Student: The target is a DUF427 domain-containing protein from Nitratireductor sp.

Target sequence: MFPETNPAPGFKMHPEHKVETRLYRGKVRVHADGTPVAETQYAVVVEETNHAPVYYIPFDDIDEQLLTPSNHVTRCPFKGKARYWNLKIGEHEIDNAVWAYETPYDEVLELAGLAAFFPNKVAVEVSDG

Starting minibinder: PPLKELTEEEAEALVEEVRPRMEPLISNAVGAGPPDPREDRRALRYFSARYLRVYLERRGFSERSYRLAIRLLRRA

The predicted pose of the binder on its target:
Amino acid sequence: MFPETNPAPGFKMHPEHKVETRLYRGKVRVHADGTPVAETQYAVVVEETNHAPVYYIPFDDIDEQLLTPSNHVTRCPFKGKARYWNLKIGEHEIDNAVWAYETPYDEVLELAGLAAFFPNKVAVEVSDG
Amino acid sequence: PPLKELTEEEAEALVEEVRPRMEPLISNAVGAGPPDPREDRRALRYFSARYLRVYLERRGFSERSYRLAIRLLRRA
Repeated sequence: MFPETNPAPGFKMHPEHKVETRLYRGKVRVHADGTPVAETQYAVVVEETNHAPVYYIPFDDIDEQLLTPSNHVTRCPFKGKARYWNLKIGEHEIDNAVWAYETPYDEVLELAGLAAFFPNKVAVEVSDG
Repeated sequence: PPLKELTEEEAEALVEEVRPRMEPLISNAVGAGPPDPREDRRALRYFSARYLRVYLERRGFSERSYRLAIRLLRRA
């Protein structure tokens, strides 16, 4: 048994804030400019207070050849530091289309190794399997 | 500093702690697809392995320790 080392600070100030993670039983596909970017049956749905649901996709199921690193970084008091990638489709580059919490806080450590896509920048298609 | 190594007993204990941490991800699953015990076990192992990777790396454990934990995870 190993002690916690990275607790989320946000719950102290906002104890009513909820972050729930669930496996999505179904298929999630991501296309950008008509090009397939990702497809998985192992998406995790994150439901968060005052947020629309977000689908996180394992990196194993993302076409990493289309990702280019971004210098953009944000911080969430509940999930941790988010790193970003751009998508490059031929000569077209879609800035900061993908994010991930590479070292998530202990409360959401299950997000490690998963990434999410902005649905206003790419097509995220969710189907009932 | 030198990387830490899990003993077999520590790895067994860690795997047993991780399983209940990941089980709600599967038991609270959403979507229209029916539960499939084989797919659920595969998903549980998949997410448990990812959890173990980050957990051990943040605490300075070796790759050997990760492989030991994964071997014990797969025995269940």

Every structure and binding effect here is a prediction from modelling, not a measurement.

What is the net effect on binding of E39P in the binder?

Tutor: A predicted net loss, so the starting sequence remains the working design. Neither residue at this helix 2 position holds a steady target contact. Elsewhere, binder L6 leaves target F2, and binder R21 loses its hydrogen bond to target E107's backbone. Proline lacks a backbone NH and may disturb the helix.

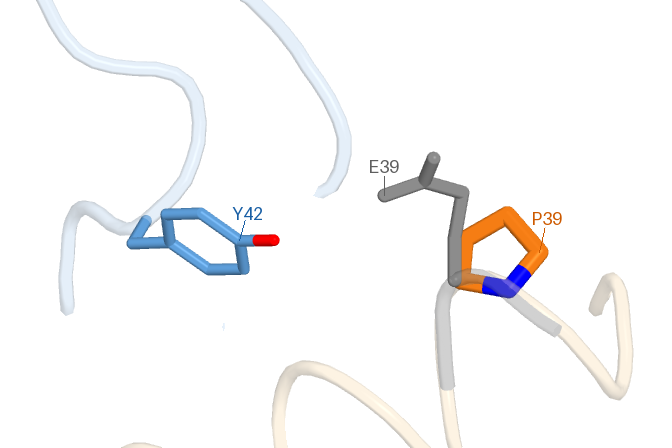
E39P near target Y42, with the old side chain gray, the new one orange and target residues blue. These views use one predicted model apiece and draw its polar contacts as dashes; the description keeps to bonds found in a majority of the models.

Student: How does Y51V affect recognition of the target?

Tutor: Predicted recognition improves, and this becomes the working design. Both side chains touch target L109 from helix 2, so a compact hydrophobic group may suffice. Binder R58 gains contact with target T103 and binder R59 a salt bridge to target E4, although binder R21 loses its salt bridge to target E110.

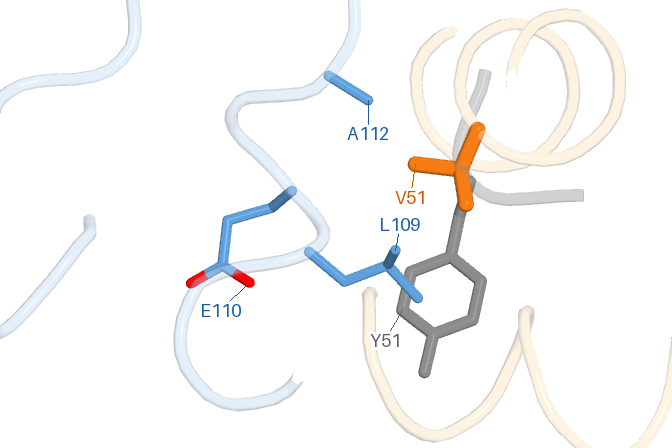
Y51V with target L109, E110 and A112.

Student: Would I regret ordering P35A, F47H and V54S together?

Tutor: No, predicted binding improves, and all three carry forward. Binder loop position 35 only grazes target R25 either way. In helix 2, H47 keeps phenylalanine's contact with target Y42 but gives up L23 and V44. Binder S54 still touches target A112 and adds a hydrogen bond to G113's backbone. That bond may help, but no substitution can be credited individually.

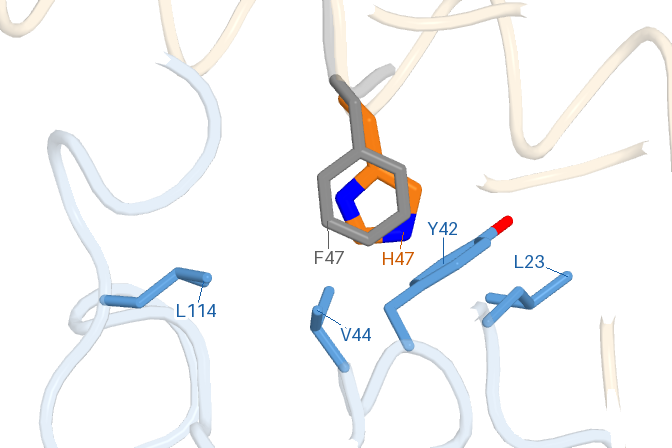
F47H with target L23, Y42, V44 and L114.

Student: What is the net effect of R50N?

Tutor: A loss in predicted binding, so arginine stays. From helix 2, binder R50 lies against target P58, G113 and L114 and hydrogen-bonds to the backbone of E110 and A112. The shorter asparagine only brushes A112, G113 and L114, suggesting that reach matters in this design.

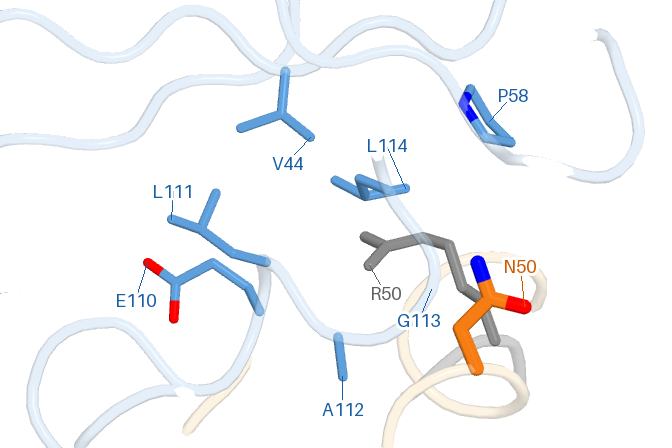
R50N with target P58, E110, A112, G113 and L114.

Student: Can you help me understand what L25F does to recognition?

Tutor: Recognition is predicted to suffer, so we keep leucine. Binder L25, in helix 1, rests against target T21, R22 and V44 and makes a backbone hydrogen bond with L23. Phenylalanine keeps these and also touches L23, but binder V30 loses target R22 and binder R50 loses target P58. The bulkier ring may shift how the binder sits.

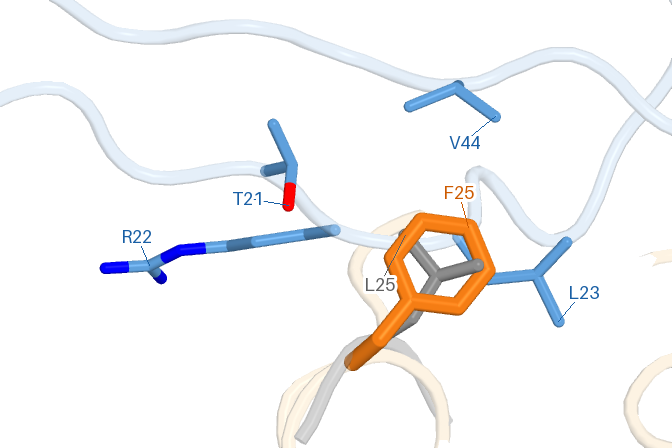
L25F with target T21, R22, L23 and V44.

Student: Is R58M something I'd regret ordering?

Tutor: No, it improves predicted binding and joins the working design. Methionine keeps this helix 2 position against target E102 and T103, despite giving up the salt bridge to E102. Binder E17 gains target P3, and binder R21 hydrogen-bonds to target E107's backbone again. An exposed salt bridge may contribute little, since its charges are already well hydrated.

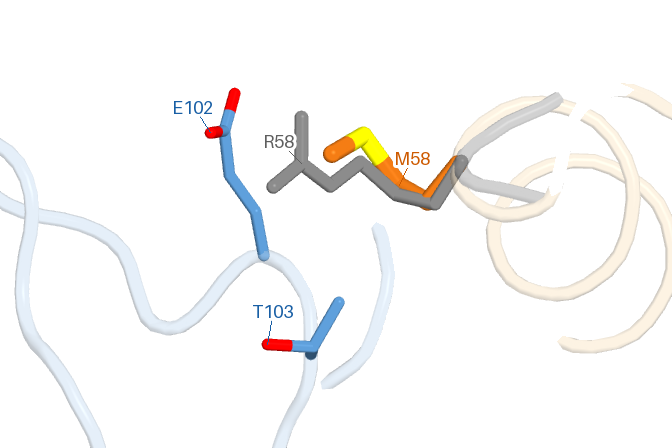
R58M with target E102 and T103.

Student: What does G33R do to binding overall?

Tutor: No net effect is predicted, and glycine stays. In the binder's loop, arginine makes fuller contact with target R25, which glycine only skims. Bringing like charges together may offset that gain.

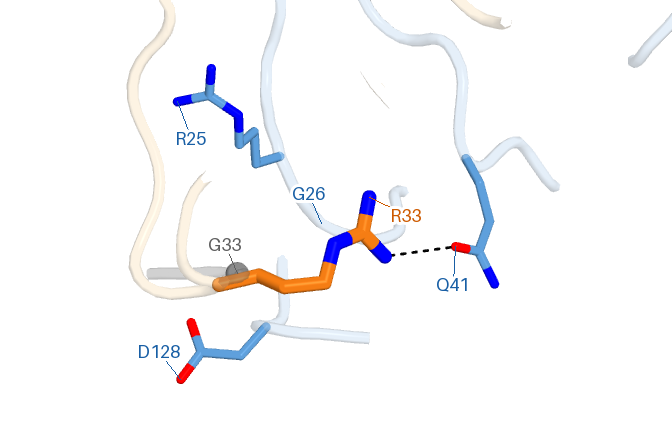
G33R with target R25, G26, Q41 and D128.

Student: How does recognition respond to A32P?

Tutor: It looks essentially the same in the predictions, so it isn't adopted. Proline keeps this binder loop position against target D128 and adds Y24. The loop seems to tolerate the ring without profiting from it.

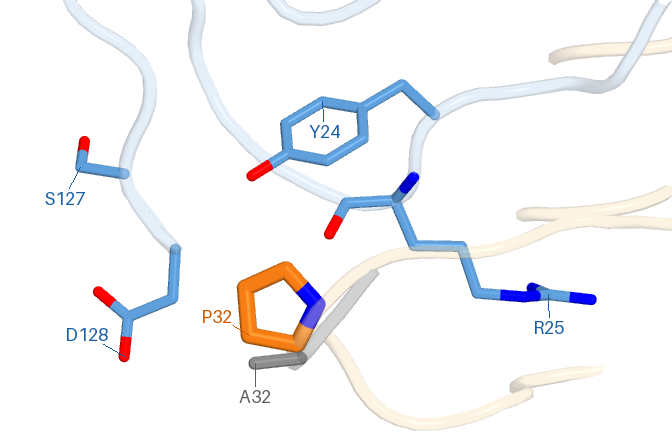
A32P with target Y24, R25 and D128.

Student: Would I regret ordering L25F, A32P and M58R in one variant?

Tutor: Probably; predicted binding worsens, and none is kept. Binder F25 trades contact with target R22 for L23, V44 and E110. Binder P32 adds target Y24, and binder R58 restores the salt bridge to target E102. Binder L6 and E10 both lose target F2. The separate results point toward positions 25 and 58, but can't apportion the loss.

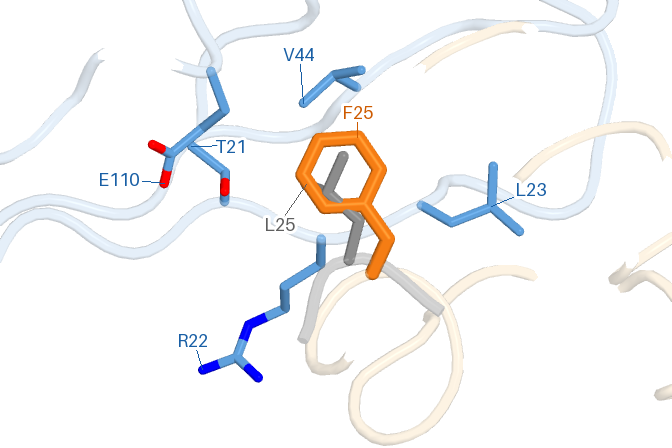
L25F with target T21, R22, L23, V44 and E110.

Student: What is the net effect of E57V?

Tutor: None is predicted, so glutamate stays. Neither side chain has a lasting target contact from this spot in helix 2, which probably explains why removing the charge matters so little.

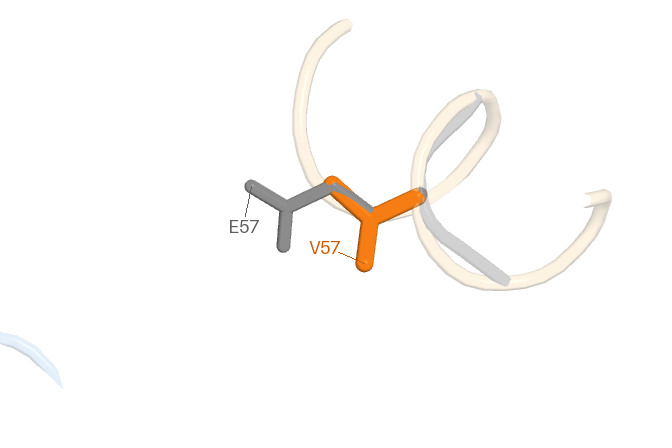
E57V, with no target residue close enough to draw.

Student: What happens to recognition with Y55L?

Tutor: Predicted recognition suffers, so tyrosine remains. Binder Y55, in helix 2, touches target L109; leucine touches both L109 and A112, while binder H47 loses target L23. These contacts don't clearly explain the loss. The aromatic ring may fill the space better or support the binder's fold.

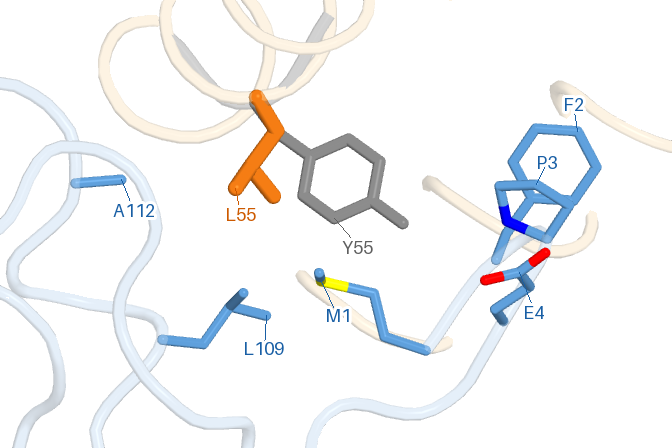
Y55L with target F2, P3, L109 and A112.

Student: Are A32P, G33R and R50N together an order I'd regret?

Tutor: Not really; predicted binding is about unchanged, and the working design stands. Binder P32 adds target Y24, and binder R33 lies against target R25 with a backbone hydrogen bond. Binder N50 gives up arginine's broad contacts but hydrogen-bonds to target G113's backbone. R50N alone hurt an earlier design, so its cost seems to depend on context; the loop substitutions or M58 might cushion it.

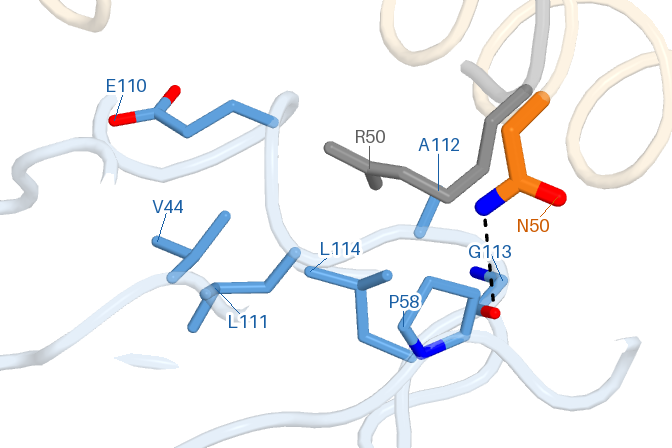
R50N with target P58, E110, A112, G113 and L114.

Student: What is the net effect of L25F alone, now that the working design has M58?

Tutor: A large predicted loss, so leucine stays. Phenylalanine adds target L23 and V44 to leucine's contacts with T21 and R22. However, binder E17, H47 and R50 lose target P3, L23 and P58, respectively. Again, the ring may gain local contact at the expense of the wider fit.

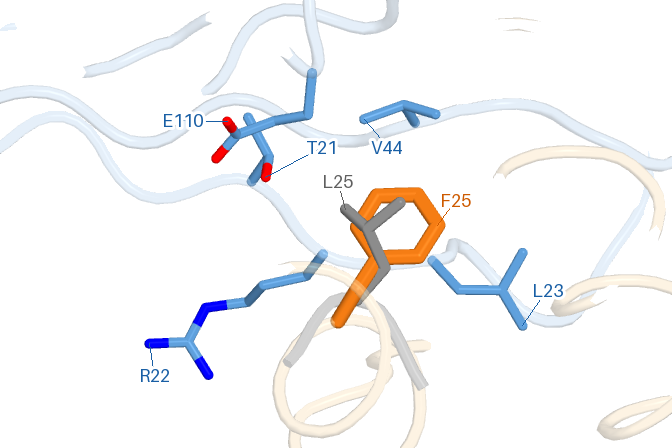
L25F with target T21, R22, L23 and V44.

Student: How do N28D, R50W and V51I together affect recognition?

Tutor: It is predicted to suffer badly, and none carries forward. Binder position 28, in helix 1, only grazes target R22 either way. Binder W50 touches target A112 and G113 but loses P58, L114 and arginine's hydrogen bonds. Binder I51 adds target L109 alongside E110. Losing arginine's interactions while adding bulk is a plausible cause, though this variant doesn't isolate it.

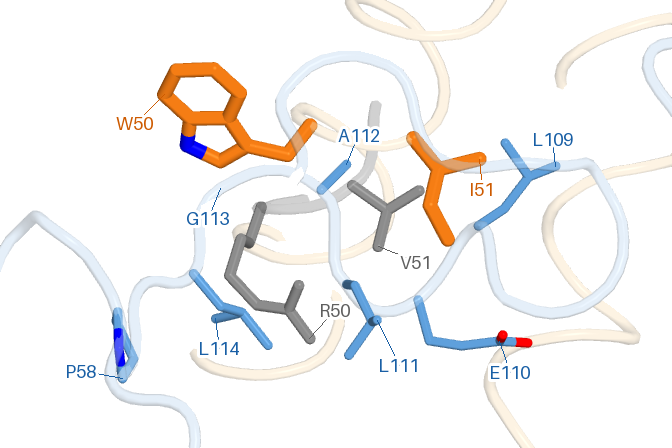
R50W and V51I with target P58, L109, E110, A112, G113 and L114.

Student: Would I regret ordering E39D?

Tutor: Not really; predicted binding holds level, and we keep glutamate. Neither acid contacts the target steadily. That fits the idea that proline's earlier cost at this binder position came through the backbone.

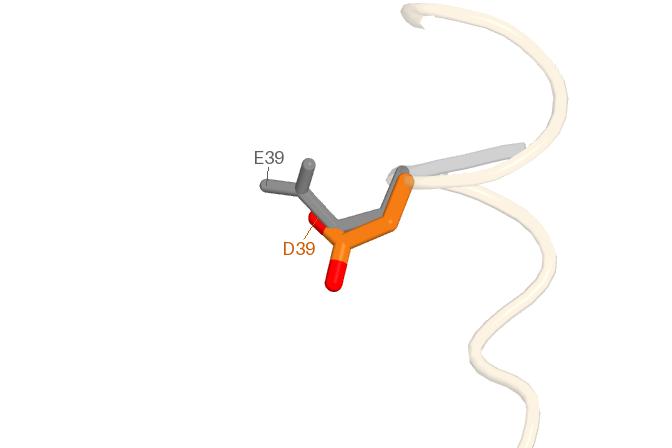
E39D, with no target residue close enough to draw.

Student: What is the net effect of M22G?

Tutor: A large predicted loss, so methionine stays. Binder M22, in helix 1, rests against target E110. With glycine, the binder can't be placed reliably, so its new contacts are unknown. Removing the side chain and making the helix more flexible could both contribute.

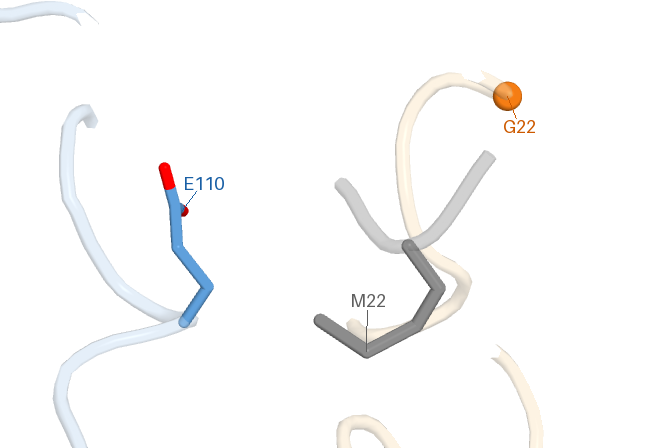
M22G laid onto the earlier design's pose, with target E110.

Student: Which design comes out best overall?

Tutor: The one carrying P35A, F47H, Y51V, V54S and R58M. Its predicted binding is far better than the start's, and its interface is modelled with confidence.

Final sequence: PPLKELTEEEAEALVEEVRPRMEPLISNAVGAGPADPREDRRALRYHSARVLRSYLEMRGFSERSYRLAIRLLRRA

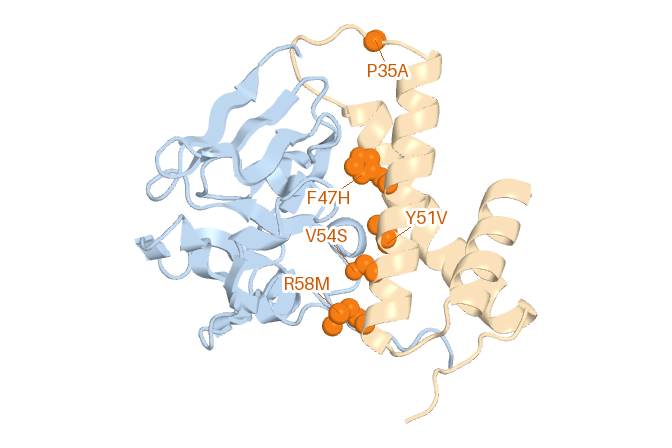
The final complex, with the target pale blue, the binder pale orange and side chains that differ from the start as orange spheres.

Student: So what does this target want from a binder?

Tutor: The predictions favor covering two neighboring regions. Along target T21 to R25, binder L25 and V30 make backbone hydrogen bonds, and binder D40 pairs with target R25. Nearby, binder A43, Y46 and H47 meet target Y42. Position 25 does better with leucine than phenylalanine.

Around target L109 to L114, the predictions favor methionine at binder position 22, compact valine at 51 and aromatic tyrosine at 55. Long, hydrogen-bonding arginine suits 50, though asparagine is tolerated in one combination. Serine at 54 reaches the target backbone, but its benefit is unseparated from its companion substitutions. Beside target E102 and T103, uncharged methionine at 58 is preferred to arginine.

The substitutions tried at binder positions 32, 33 and 57 make little predicted difference. The predictions argue against glycine at 22, phenylalanine at 25, proline at 39, leucine at 55 and the combination of N28D, R50W and V51I. They also caution against judging a substitution only by the local contacts it adds.